The binder covered a largely nonpolar surface on a PemK/MazF family toxin from Paenibacillaceae, a type II toxin-antitoxin protein. The patch spanned several strands, a loop and a short helix. What is described here as an effect on binding is a computed prediction, as is every structure.

Target: MRFGIMYSQGDILLIPFPYSDMSTTKQRPVLVLSNTTYNRSQSDLVVAAITSNLINKTYSIQITTDDLDEGQLRATSAVRADKIYTFSNQIVIKKFGHLKTPFFSEVKQQLMHLLNE

Starting binder: SFFAVLKRLWREHLGGMPSSASEGEPARALQRFFEAAKRVARERGLSDEEFREELLALYEYLQ

Computed backbone of the complex, before any changes:
């Protein structure tokens, strides 16, 4: 089923997410991990969390605006390859950016490190 | 109204999340909120487009 909006692997999206330490913001960036074939055929997306909290983030990739081919980050952030979720397309607020291919490949490598013995 | 239901469901599932909560807790709460909201939307006959419009309005309201 199509919802009129199509997301691609590597897209950075904003989703509603509570931040009680940020008085005005209930939105969080996430990185689309699921491939385009999955995204076209399913009503949900598989994503990794993105956080500005860089302390002790094993299985994380630091990213800055220079690592995006679309969009901007307000601060150095980390893609958490160990924080993976499935969400409905319908909760997505908007596309925020897109991660350059070499940096997306690093995210995949961190996920593989998490999965390997 | 359906918007009033959305506001109530958001507060019930996501209201008061502490900043120290792990990413897992907010993610699960969001999933439960969406499941509940979608169920009511279906019961009321909202189309997918109508439901999305209401959700976007909710997100703007929550800013």
């Amino acid at each position: 089923m199509r919802f009129g909006i199509m997301y691609s692997q590597g897209d950075i999206l904003l989703i509603p997410f509570p931040y009680s330490d940020m008085s005005t913001t209930k939105q969080r960036p996430v990185l689309v991990l699921s491939n385009t074939t999955y995204n076209r055929s399913q009503s949900d997306l598989v994503v990794a969390a993105i956080t500005s909290n860089l302390i002790n983030k094993t299985y994380s990739i630091q990213i800055t605006t220079d690592d995006l081919d679309e969009g901007q980050l307000r601060a150095t952030s980390a893609v958490r390859a160990d924080k993976i979720y499935t969400f409905s397309n319908q909760i997505v607020i908007k596309k925020f950016g897109h991660l350059k291919t070499p940096f997306f490949s690093e995210v995949k490598q961190q996920l593989m490190h998490l999965l390997n013995e | 109204s359906f918007f009033a239901v959305l506001k109530r469901l958001w507060r019930e599932h996501l209201g008061g999340m502490p900043s120290s909560a792990s990413e897992g807790e907010p993610a699960r709460a969001l999933q439960r909120f969406f499941e509940a909201a979608k169920r009511v939307a279906r019961e009321r006959g909202l189309s997918d487009e109508e439901f999305r419009e209401e959700l976007l309005a909710l997100y703007e309201y929550l800013q």

The binder had three helices. Helix 1 and the following loop lay against target P16 and P18, helix 2 crossed target F17, Y85 and F87, and helix 3 met target Q90 through I93. Edited residues always belong to the binder, and their contact partners to the target.

## Mutant 1

The edits were Q31->V/L56->I. In helix 2, Q31 had hydrogen-bonded to the target's T86 backbone and leaned on F87, while L56 in helix 3 grazed V92 and I93. Predicted affinity decreased, and no reliable binding pose emerged. Valine cannot make that side-chain hydrogen bond, which may have contributed.

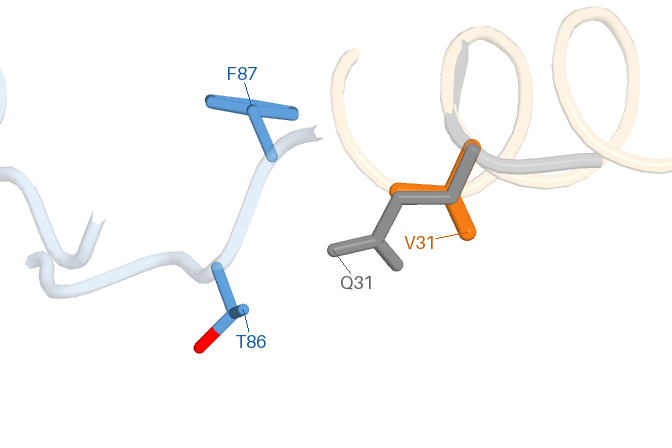
Q31->V beside target T86 and F87, with the old side chain gray, the new one orange and target residues blue. These views use one predicted model apiece and draw its polar contacts as dashes; the text counts only contacts that most of the models share.

## Mutant 2

In P18->L/E23->M/R52->I, the binder's loop proline had no stable partner, E23 formed salt bridges with target R28 and R80, and R52 hydrogen-bonded to the backbone of Q90 and V92. A large predicted loss followed, with the binder's placement uncertain. Replacing both charged side chains with nonpolar ones plausibly removed useful anchors.

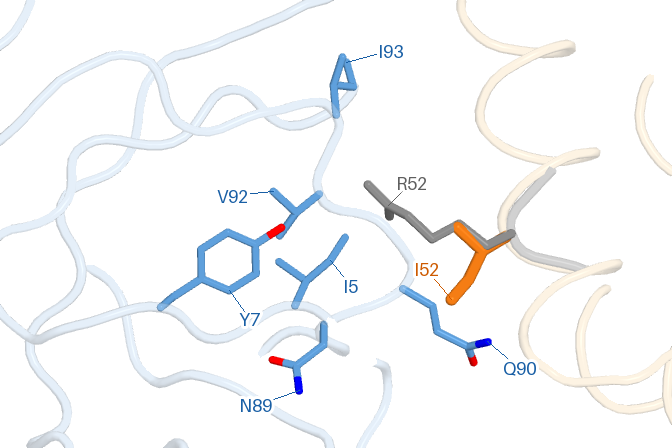
R52->I, overlaid on the earlier pose, near target Q90 and V92.

## Mutant 3

D48->E/E49->D/F51->Y altered the start of helix 3. D48 had a backbone hydrogen bond with target Q90, E49 brushed target F3, and F51 rested on Q90. Despite the conservative chemistry, predicted affinity fell sharply. Without a dependable pose, the cause remained unclear.

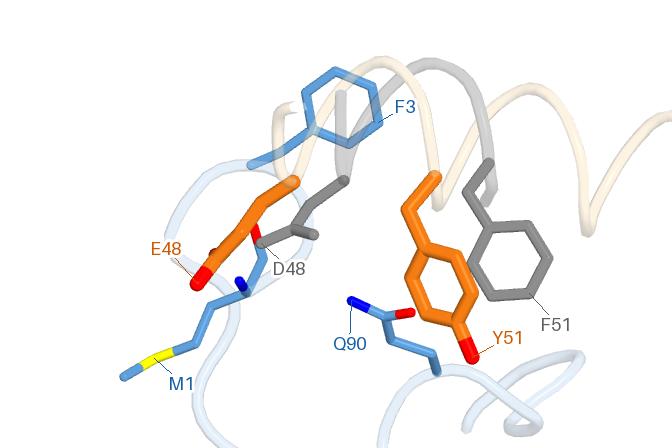
D48->E and F51->Y with target M1, F3 and Q90.

## Mutant 4

M17->L/L55->A changed a loop methionine lying on target P18 and a helix 3 leucine that just reached Q90. The predicted loss was large, and the complex was poorly defined. Alanine may have left a cavity, although the two edits were not separated.

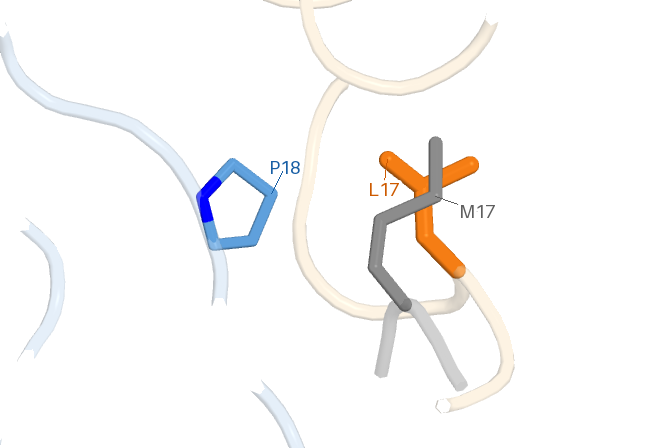
M17->L, overlaid on the earlier pose, beside target P18.

## Mutant 5

P26->F/F51->W enlarged two side chains: P26 in helix 2, against target F17 and P18, and F51, against Q90. Predicted affinity went down, and no convincing pose was found. Either larger ring might have crowded its surroundings.

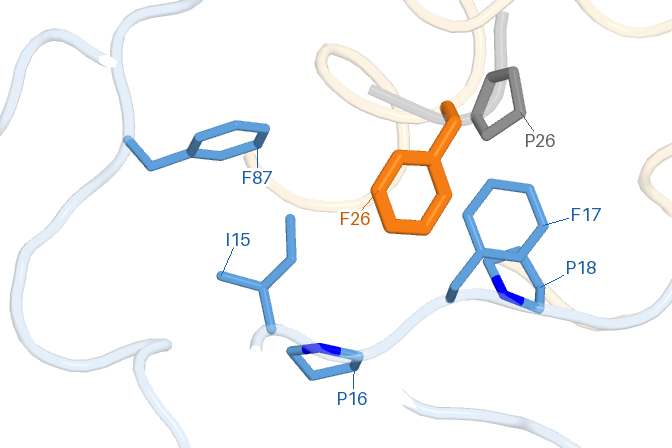
P26->F near target P16, F17, P18 and F87.

## Mutant 6

W10->V/P26->I/Y59->K touched all three helices. W10 and Y59 had both contacted target P16, Y59 also reached I93, and P26 met F17 and P18. This brought a steep predicted loss and no settled pose. Removing two aromatic rings probably left target P16 poorly covered.

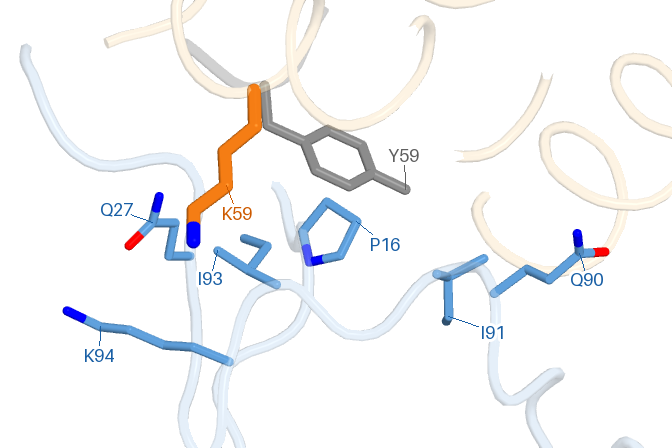
Y59->K, overlaid on the earlier pose, near target P16, I91 and I93.

## Mutant 7

L55->K replaced the leucine that only skimmed target Q90. Predicted affinity dropped steeply, and the binder could not be placed reliably. So light a contact hardly explains this. The leucine may have supported the binder's own packing, or the charge may have sat badly near target I91.

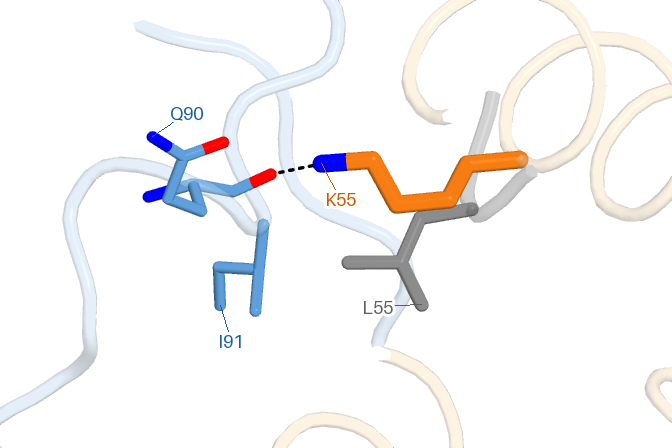
L55->K beside target Q90 and I91.

## Mutant 8

Before L14->R/A27->W, L14 in helix 1 lay on target P18 and A27 in helix 2 sat against Y85 and F87. The mutant showed a predicted loss and an uncertain pose. A site that fits alanine may lack room for tryptophan, and arginine is a less natural partner for proline than leucine.

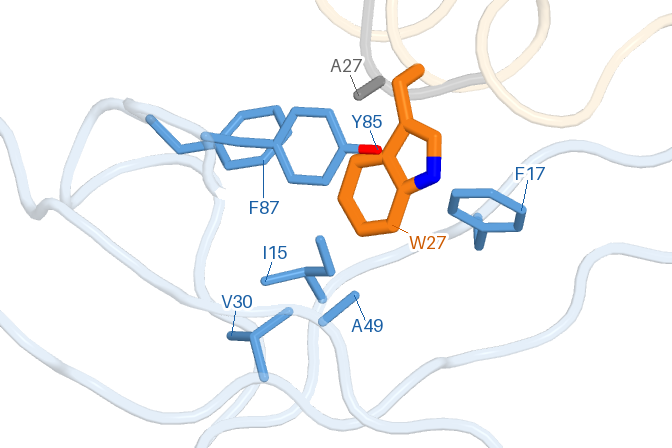
A27->W among target I15, F17, Y85 and F87.

## Mutant 9

L30->D/D48->E changed the helix 2 leucine nestled among target P16, F87 and I91, along with the aspartate whose backbone bonded to Q90. Predicted affinity decreased greatly, leaving no trustworthy pose. Burying a carboxylate among nonpolar groups is costly, making L30->D the likelier cause, though D48->E had also appeared in mutant 3.

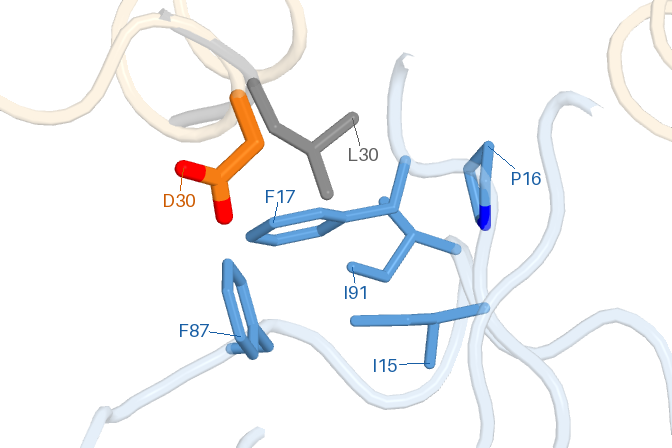
L30->D, overlaid on the earlier pose, among target P16, F87 and I91.

## Mutant 10

With Q31->R/L55->M/Q63->R, the glutamine contacting target T86 and F87 was replaced, as were two residues lightly touching Q90 and Q27, respectively. A predicted loss resulted, again without a clear pose. Arginine can donate hydrogen bonds, but perhaps not with the geometry of Q31.

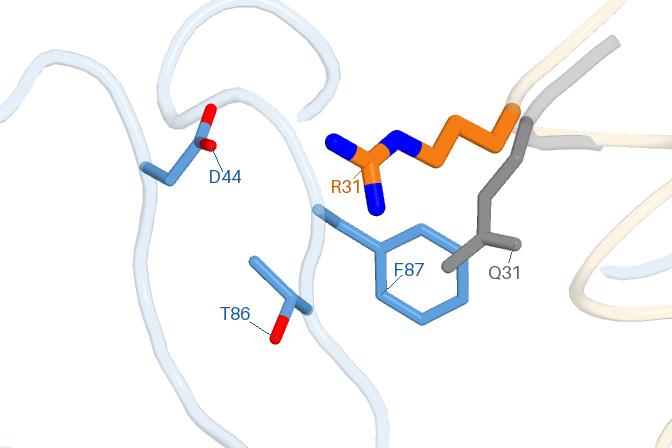
Q31->R near target D44, T86 and F87.

## Mutant 11

F51->H swapped the ring resting on target Q90 for a smaller, more polar one. Predicted affinity declined, and the pose was unresolved. Together with the tyrosine and tryptophan mutants, which carried other edits, this suggested a preference for phenylalanine's size and wholly nonpolar ring.

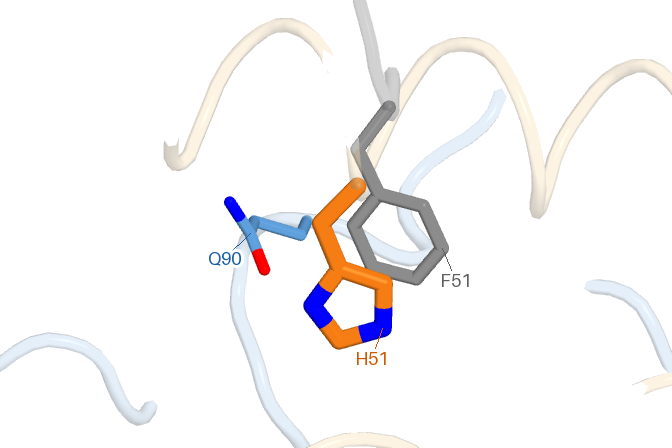
F51->H beside target Q90.

## Mutant 12

L14->S/A27->R/L62->M affected the contact with target P18, the close approach to Y85 and F87, and a glancing contact with K26, respectively. The predicted loss was severe, with no credible pose. As in mutant 8, position 14 lost nonpolar character while position 27 grew, so either could have been responsible.

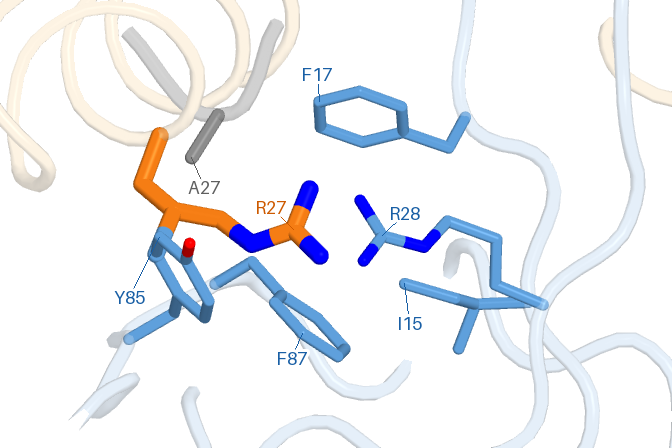
A27->R near target R28, Y85 and F87.

## Mutant 13

P26->Q/R52->K replaced the proline against target F17 and P18 and the arginine bonded to the Q90 and V92 backbone. Predicted affinity increased, and this became the running best.

Q26 kept the proline's partners and added target Y19, both packing against it and hydrogen-bonding to its backbone. K52 preserved the arginine's hydrogen bonds and also lay along Q90. These additions apparently outweighed the lost contacts of binder W10, M17 and F34 with target P16, P18 and I91, respectively. Neither edit was tested alone.

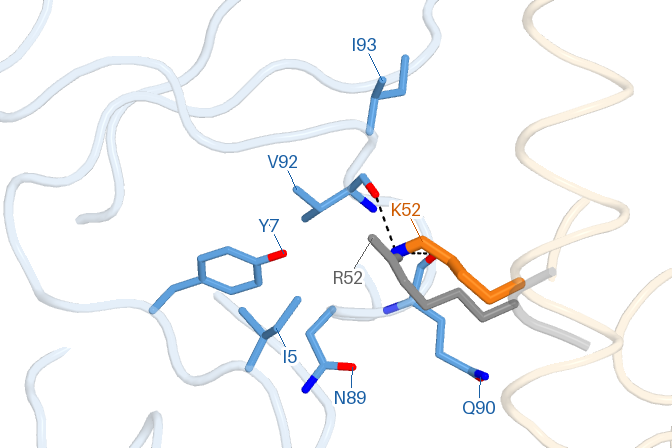
R52->K near target N89, Q90 and V92.

## Mutant 14

Q26->E/K38->F was made on the new running best, where Q26 bonded to the target's Y19 backbone and K38, in helix 2, to Q90. Predicted affinity fell heavily, and no pose was secure. Both edits removed side-chain hydrogen-bond donors, a plausible explanation.

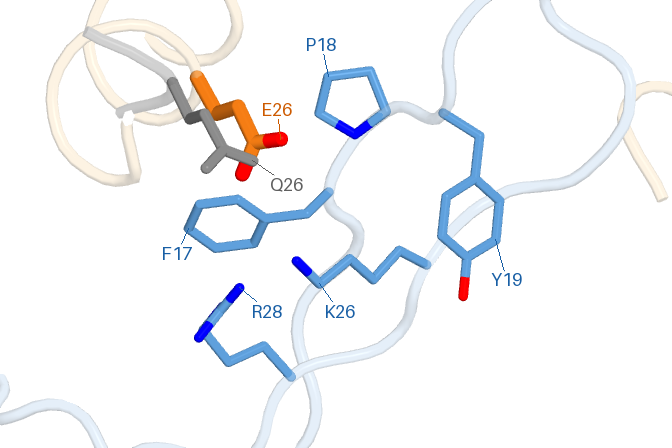
Q26->E beside target F17, P18 and Y19.

## Mutant 15

R11->E/M17->L/S19->P changed helix 1 and the following loop. R11 had no lasting target contact, M17 now made a backbone hydrogen bond with target Y19, and S19 lay against that tyrosine. The result was a predicted gain, and all three edits were carried forward.

L17 and P19 kept the same contacts and E11 made none, so the contacts did not explain the gain. Proline may have stiffened the loop. M17->L had also been in mutant 4, so its effect evidently depended on context or was outweighed there.

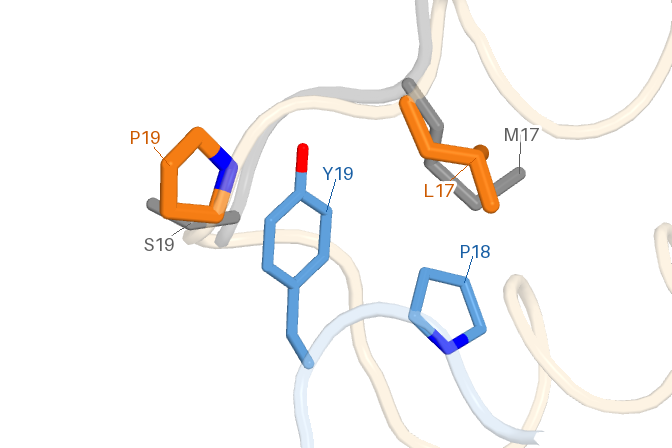
M17->L and S19->P with target P18 and Y19.

## Mutant 16

In Q26->Y/E49->W/Y59->I, Q26 had engaged target F17, P18 and Y19, E49 had no regular partner, and Y59 covered P16 and I93. A large predicted loss left the running best unchanged.

Y26 retained F17 and P18 but lost Y19, as did binder L17 and P19, and F51 left Q90. W49 found no partner, while I59 kept the tyrosine's contacts and added Q27. Losing the hold on target Y19 probably mattered most.

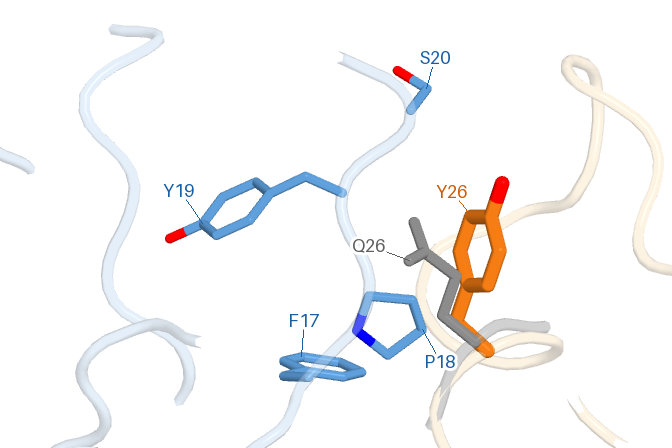
Q26->Y near target F17, P18, Y19 and S20.

## Mutant 17

Y59->F removed the hydroxyl from the helix 3 ring lying on target P16 and I93. Predicted affinity rose, and the edit was kept. F59 held both contacts and added I91, while binder L55 settled against Q90 and Q63 against Q27. A purely nonpolar ring probably fitted this hydrophobic patch more closely.

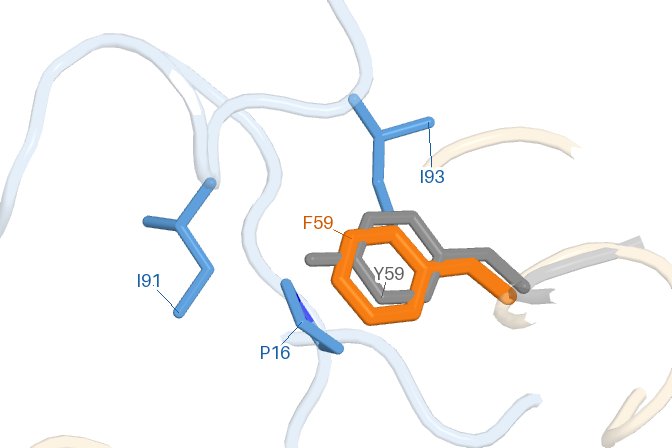
Y59->F among target P16, I91 and I93.

## What the target wants

Mutant 17 was the best design overall, with a large predicted gain over the start and a confidently modelled interface. It carried R11->E/M17->L/S19->P/P26->Q/R52->K/Y59->F.

Final binder: SFFAVLKRLWEEHLGGLPPSASEGEQARALQRFFEAAKRVARERGLSDEEFKEELLALFEYLQ

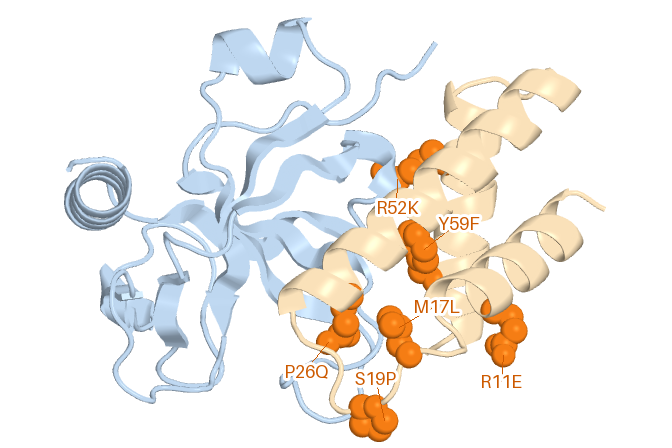
The final complex, with the target pale blue, the binder pale orange and side chains changed from the start as orange spheres.

The predictions favored nonpolar cover for target P16, P18, F87, I91 and I93, supplied by binder W10, L14, L30 and F59, with a small A27 against Y85 and F87. Around target Q90, they favored F34, F51 and L55. Single edits supported positions 51, 55 and 59 directly, while the rest was inferred from contacts and combined edits.

At the polar sites, the predictions favored partners for the target's exposed backbone: Q26 for Y19, Q31 for T86, and K52 for Q90 and V92. The binder's L17 backbone and P19 also held target Y19, E23 paired with R28, and K38 and the D48 backbone bonded to Q90. They argued against charge at binder positions 30 and 55, bulk at 27, other rings at 51, and side chains unable to donate the hydrogen bonds at 26, 31, 38 and 52.